An arginine near the start of the target chain gives this site its character: it sits on an exposed strand, and a binder can approach it with acidic side chains. The target is a YxeA family protein from Peptostreptococcaceae, and the binder is a minibinder of 92 residues. No structure or outcome here is measured; all of them are computed from modeled complexes of target and binder, so whether any design really binds is unknown.

Target sequence: MRTSIRTDKYFVKIEQDGVIENNKEKNPWIYKYETTAYNKKGKSIKVSFYADKNLKKGAYICVHVGGTGEKKDIYGVDSFEEVNINDVPKLAKEELDMK

Starting binder sequence: EEEFTLEVKLEPLPNGRTRVTATLYDENDVPLVEIVLDVDSTDPKVIERVIELLKKNALQYAHTHPPTGGPLVPEGTYEEKDKGVPPLEIIN

A model of the two together, with the target as the first chain:
């Protein structure tokens, strides 16, 4: 089976603790985040993703989002990683820091 | 925009197990990551969940590591007990 995967980069800033879901078990992805993400052109989407630990407030995260050609109220995330502030595109950083 | 190709192969194993091989390729068909996992199930629903997690692990690895010029072949056994899926992080 072969599957094509197309993703776009969006950026988030962690400003709140994740919402704990079912944290009584040794399950992965126990912290849920729903937030606004911005791409390099400053376009915004709402994303939802899960982390296996509570992420540090103030951290910049690159989220890789599939299916952004379809309009959705909220997008799932295929993968994410923490990035340095200098790796955040200028327009995205401006939007993230304006809060 | 990034484009990858995920190739998944399923191989039956003795005692109700399944070997799942997931290989992630870049847009030039260069292999970036390969994960081989033996799953203690033949249930299609379990296998589908494993495939989705292997996809996310492979993408996570590709985005956090520079290309090494060849696939990685981590080893591991998946057990279904507690939502039963390996962590998204690549096992080395």
């Amino acid at each position: 089976m072969r599957t094509s995967i197309r993703t776009d980069k969006y950026f988030v800033k962690i400003e709140q603790d994740g919402v704990i879901e079912n944290n009584k078990e040794k399950n992965p992805w126990i912290y849920k985040y729903e937030t606004t993400a911005y791409n390099k052109k400053g376009k915004s989407i709402k994303v939802s993703f899960y982390a296996d630990k509570n992420l540090k407030k103030g951290a910049y995260i690159c989220v890789h989002v599939g299916g952004t050609g379809e309009k959705k109220d909220i997008y799932g995330v295929d993968s994410f990683e923490e990035v340095n502030i200098n790796d955040v595109p200028k327009l995205a950083k401006e939007e993230l820091d304006m809060k | 925009e990034e484009e990858f190709t995920l190739e998944v192969k399923l191989e039956p194993l003795p005692n109700g197990r399944t070997r799942v091989t997931a290989t992630l390729y870049d847009e030039n068909d260069v292999p970036l990551v390969e994960i081989v996992l033996d799953v203690d199930s033949t249930d299609p629903k379990v296998i589908e969940r494993v495939i989705e997690l292997l996809k996310k692990n492979a993408l996570q690895y590709a985005h956090t590591h520079p290309p090494t010029g060849g696939p990685l072949v981590p080893e591991g056994t998946y057990e279904e007990k507690d939502k039963g899926v390996p962590p998204l992080e690549i096992i080395n």

The arginine is the target's R2. In the starting model, the binder's first strand (E2 to V8) runs beside the target's M1 to T7 segment, with backbone-to-backbone hydrogen bonds from E2, F4, L6 and V8. The binder's E7 and D29 form salt bridges with R2, and E3 forms one with the target's R6. The binder's first helix covers a second patch, the target's V77 to E81, using K55, L59, Q60, H63 and T64. The target's H64 lies within reach of both the binder's E2 and H63. Each step below is compared with the parent sequence, meaning the best design so far.

## Step 1: E7R

Replacing the binder's E7 with arginine is predicted to be harmless, and the parent sequence stays as it is. E7 lies on the first strand, where it packs against the target's R2 and forms a salt bridge with it. R7 keeps no steady contact with the target, plausibly because two positive charges repel. The binder also settles in a different pose, so the contacts do not show why losing the salt bridge costs nothing.

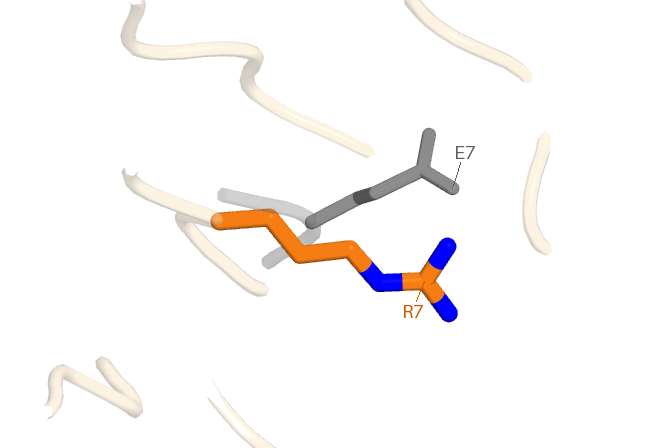
Close-up of E7R, with the old side chain in gray and the new one in orange; target residues are blue wherever they are drawn, but none is close enough here. In every panel, a dashed line is a polar contact in that particular model; the text follows the consensus of the predictions, so the two can differ.

## Step 2: L6M

The next substitution, L6M, is also predicted to be harmless, so the parent sequence is kept. L6 is on the binder's first strand, and its backbone hydrogen-bonds with the backbone of the target's T3. M6 keeps that bond. The likely reason for the tolerance is that one nonpolar side chain replaces another of similar size. The neighboring salt bridge between the binder's E7 and the target's R2 is absent from this model, again without a predicted penalty.

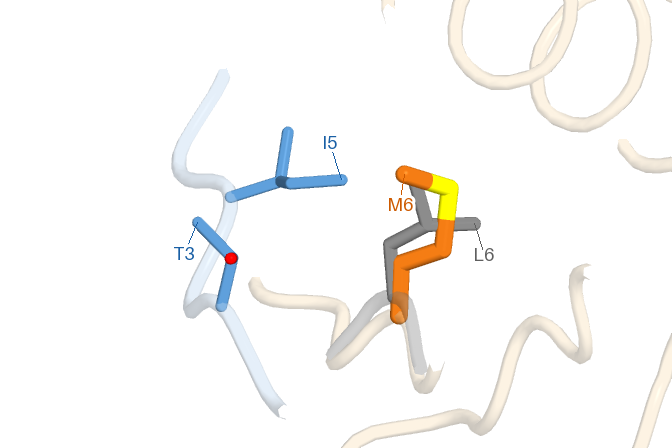
Close-up of L6M beside the target's T3 and I5.

## Step 3: L53F and H63N

Made together, L53F and H63N are predicted to be harmful, and neither is carried forward. Both positions are on the binder's first helix. In the parent sequence L53 has no steady contact with the target, while H63 packs against the target's H64 and hydrogen-bonds to H64 and S79. Asparagine is smaller and not aromatic, so it may fill that place less well. The model of the variant is too uncertain to read new contacts from, and the pair cannot be separated.

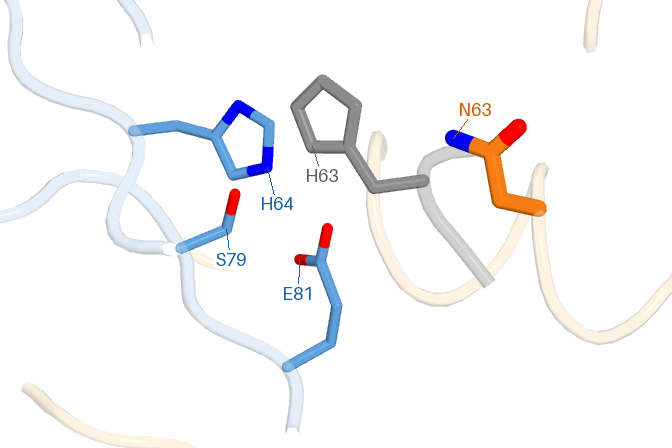
Close-up of H63N near the target's H64, S79 and E81.

## Step 4: E2L

Changing E2 to leucine is predicted to be harmful, and the parent sequence is retained. E2 does two jobs on the first strand: its backbone pairs with that of the target's T7, and its side chain hydrogen-bonds to the target's H64. A leucine side chain cannot form a hydrogen bond, which probably accounts for at least part of the loss. The variant's pose is not reliable enough to say which contacts survive.

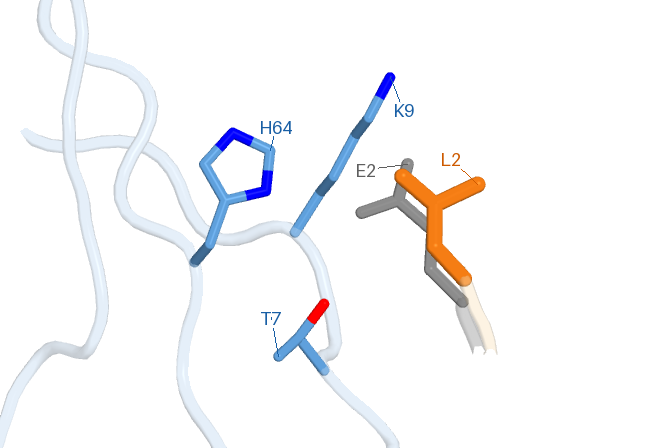
Close-up of E2L near the target's T7, K9 and H64.

## Step 5: E7G

E7 changes again, this time to glycine, and the substitution is predicted to be harmless; the parent sequence does not change. The packing and salt bridge with the target's R2 give way to slight contact with M1 and R2. Elsewhere, the binder's E2 now packs against the target's K9 and Y25 against R2, while K55 loses its salt bridge with D78. The new contacts may offset the lost ones, though that is only an inference.

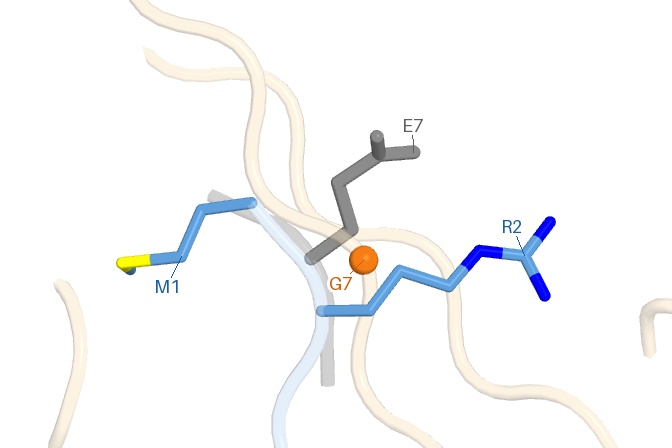
Close-up of E7G beside the target's M1 and R2.

## Step 6: D40K

The substitution D40K is predicted to be helpful, and it joins the parent sequence. Position 40 is in a binder loop and has no steady contact with the target, either as aspartate or as lysine. The change reverses a charge away from the interface, and the contacts do not explain the gain.

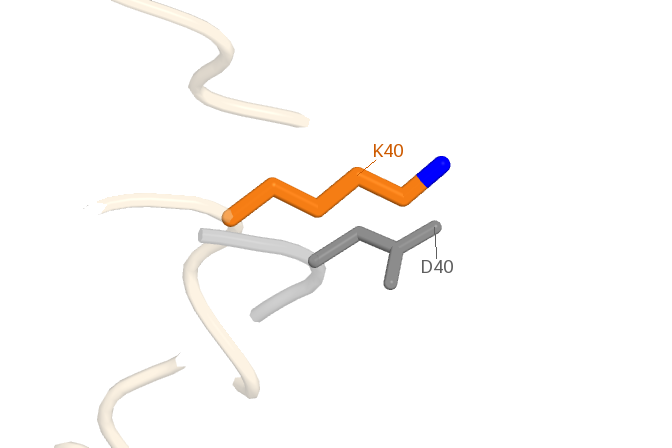
Close-up of D40K, where no target residue is close enough to be drawn.

## Step 7: L6V and Y25W

Together, L6V and Y25W are predicted to be strongly harmful, and both are dropped. L6 holds its backbone hydrogen bond with the target's T3, and Y25, on the binder's second strand, lightly touches the target's R2. Valine is smaller than leucine and tryptophan is larger than tyrosine, so either change could disturb the fit. No reliable pose emerges, and nothing here isolates the culprit.

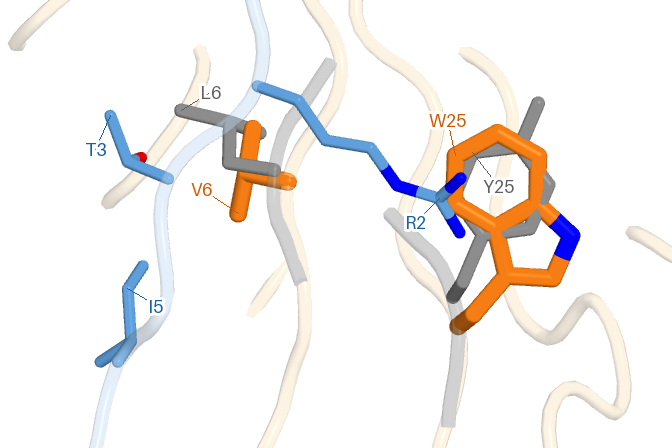
Close-up of L6V and Y25W near the target's R2, T3 and I5.

## Step 8: E1S and Q60A

The pair E1S and Q60A is predicted to be helpful, and both substitutions enter the parent sequence. E1, in the loop before the first strand, sits near the target's D8, a residue of like charge; S1 packs against the target's R6 instead. On the helix, Q60 gives up a side-chain hydrogen bond to the backbone of the target's F80, and A60 only grazes S79. Meanwhile the binder's K56 gains a hydrogen bond to the backbone of V77, and L59 packs against I5. Relief from the repulsion at D8 may contribute, but the two substitutions are not tested apart.

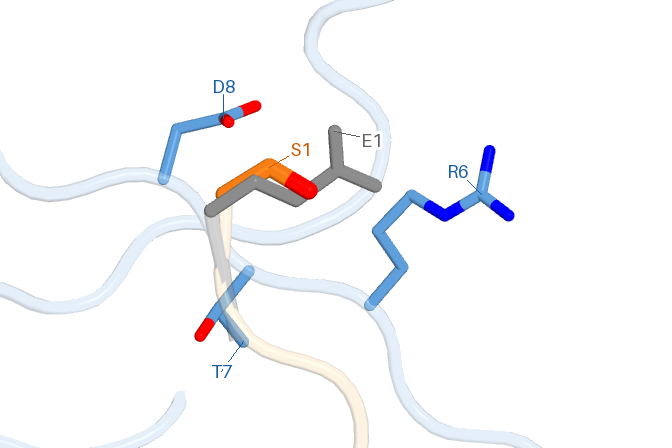
Close-up of E1S near the target's R6, T7 and D8.

## Step 9: K56M

K56M is predicted to be helpful and is carried forward. On the binder's first helix, K56 hydrogen-bonds to the backbone of the target's V77. M56 loses that bond and rests lightly against V77, D78 and S79, while its neighbor L59 now packs against S79. A nonpolar side chain may suit this part of the helix better than a charged one, even at the cost of a hydrogen bond.

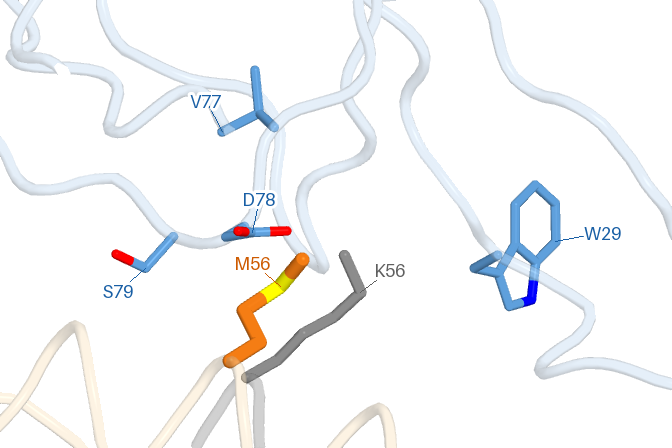
Close-up of K56M near the target's W29, V77, D78 and S79.

## Step 10: E2T

A second change at E2, this time to threonine, is predicted to be harmful, and the parent sequence stands. T2 keeps the backbone pairing with the target's T7 but loses the side-chain hydrogen bond to H64. The binder's H63 also stops packing against E81. Threonine is polar but shorter than glutamate, so it may simply not reach the histidine.

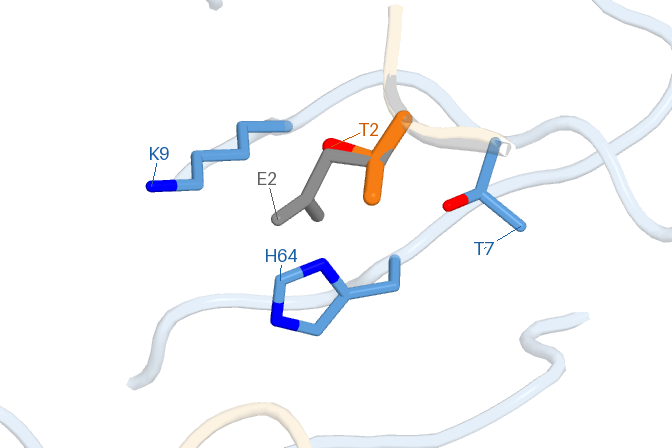
Close-up of E2T near the target's T7, K9 and H64.

## Step 11: K83N

The substitution K83N is predicted to be harmless, leaving the parent sequence unaltered. K83 belongs to a binder loop that brushes the target's K24, E25, K26 and N27; N83 brushes only E25 and N27. Elsewhere, M56 packs more firmly against D78 and S79, and V85 against P28. With contact this light on both sides of the change, a small effect is unsurprising.

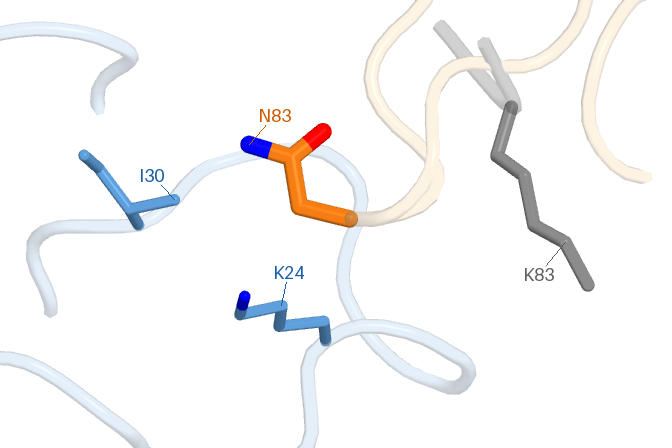
Close-up of K83N near the target's K24 and I30.

## Step 12: A60H

Changing A60 to histidine is predicted to be helpful, and H60 enters the parent sequence. On the helix, A60 merely grazes the target's S79 and F80. H60 makes a side-chain hydrogen bond to the backbone of F80, which alanine cannot do, and this is a plausible source of the gain. It comes even though the binder's L59 no longer packs against I5 and S79.

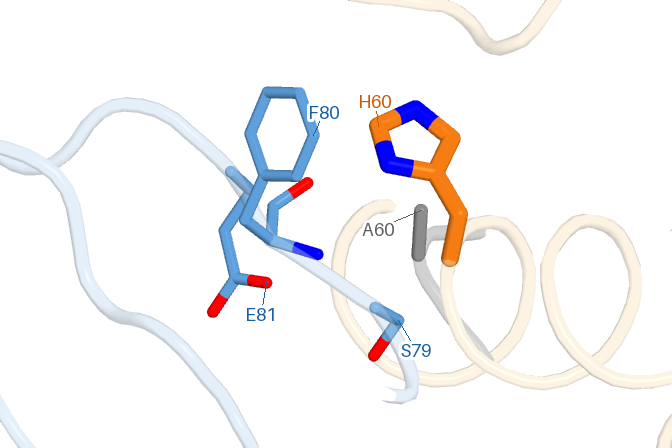
Close-up of A60H near the target's S79, F80 and E81.

## Step 13: P74L

P74L is predicted to be helpful and is kept. Position 74 is on the binder's fourth strand and has no steady contact with the target before or after. Two contacts appear elsewhere: S1 hydrogen-bonds to the target's R6, and I51 packs against M1. How a change at position 74 would bring these about is not evident from the model.

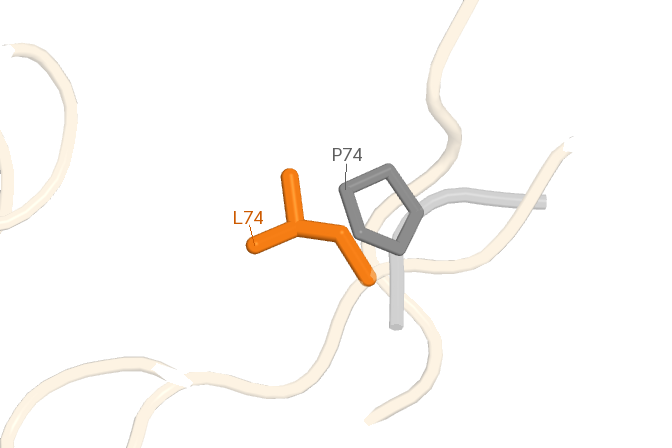
Close-up of P74L, with no target residue close enough to be drawn.

## Step 14: L59S

Replacing L59 with serine is predicted to be strongly harmful, so the parent sequence is kept. L59 packs against the target's D78 from the binder's helix. S59 hydrogen-bonds to both D78 and S79, and the binder's E3 gains a salt bridge with R6, while S1 loses its hydrogen bond there. The likeliest reading is that the small, polar serine gives up nonpolar bulk that the new polar contacts do not replace.

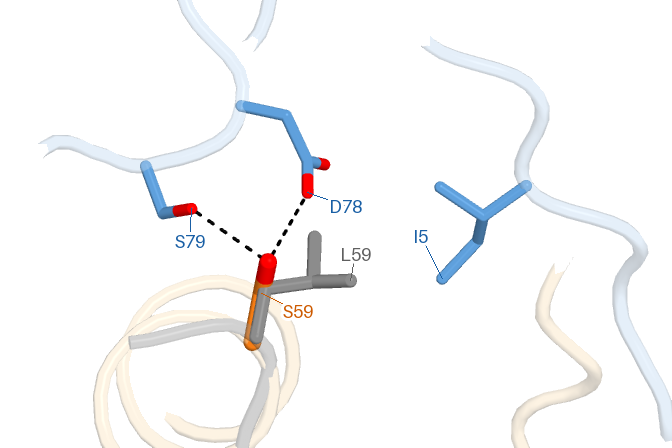
Close-up of L59S near the target's I5, D78 and S79.

## Step 15: E3I and L6E

E3I and L6E, tried together, are predicted to be strongly harmful, and neither is retained. Both are on the first strand, where E3 packs against the target's R6 and L6 pairs through its backbone with T3. The pair removes a negative charge beside an arginine and puts one where a leucine had been. Either change could hurt, but the pose is unreliable and the two effects cannot be divided.

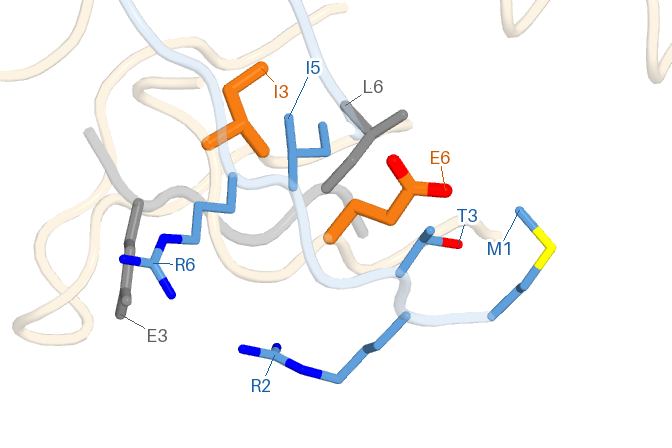
Close-up of L6E and E3I near the target's M1, R2, T3, I5 and R6.

## Step 16: L59K

Lysine at position 59 is also predicted to be strongly harmful, and L59 stays. Its positive charge might be expected to suit the target's D78, against which the leucine packs, yet the prediction goes the other way. As with serine, the loss of a compact nonpolar side chain is the probable reason. The variant has no dependable pose to show more.

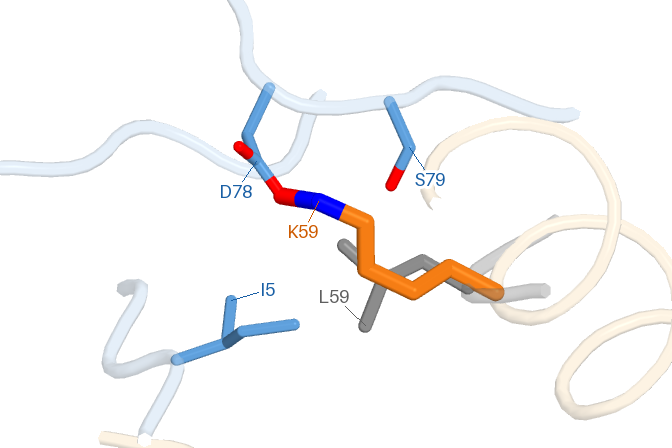
Close-up of L59K near the target's I5, D78 and S79.

## The resulting design

The best design overall is the parent sequence as it stands after P74L. It carries E1S, D40K, K56M, Q60H and P74L, and is predicted to bind far better than the starting binder.

Final binder sequence: SEEFTLEVKLEPLPNGRTRVTATLYDENDVPLVEIVLDVKSTDPKVIERVIELLKMNALHYAHTHPPTGGPLVLEGTYEEKDKGVPPLEIIN

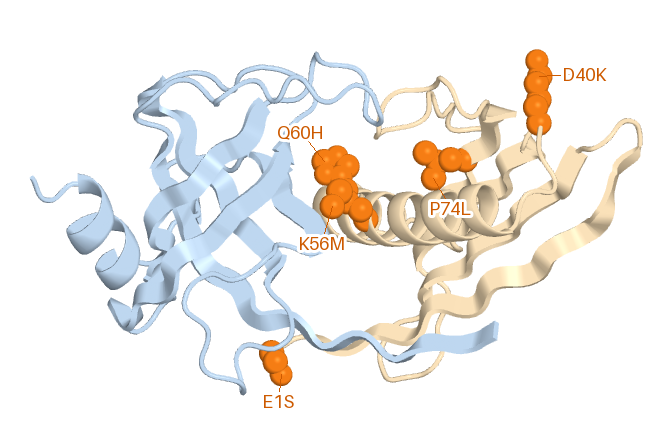
The whole final complex, with the target in pale blue, the binder in pale orange, and the side chains that differ from the start as orange spheres.

## What this target wants from a binder

The predictions favor a binder strand alongside the target's M1 to T7, joined by backbone hydrogen bonds, and a helix over V77 to E81. On the strand, position 2 calls for glutamate, whose side chain reaches the target's H64; leucine and threonine both fare worse. Position 6 accepts methionine in place of leucine, while valine and glutamate there appear only in harmful pairs, so their own effects remain open. Acidic residues suit the neighborhood of R2 and R6, but the salt bridge from E7 seems dispensable, since arginine and glycine are both tolerated.

On the helix, position 59 carries the clearest demand: a nonpolar leucine, with serine and lysine both strongly disfavored. Methionine is preferred to lysine at position 56, and histidine to alanine at position 60, where it can hydrogen-bond to the backbone of F80. Histidine at position 63 looks worth keeping, though its only test came with a second change. Serine at position 1 may help by removing a negative charge near D8, with the same reservation.

What the predictions advise against, then, is losing the hydrogen-bonding side chain at position 2 or placing a polar or charged one at position 59. The gains from D40K and P74L are a reminder that positions away from the interface can matter too, for reasons the contacts leave unexplained.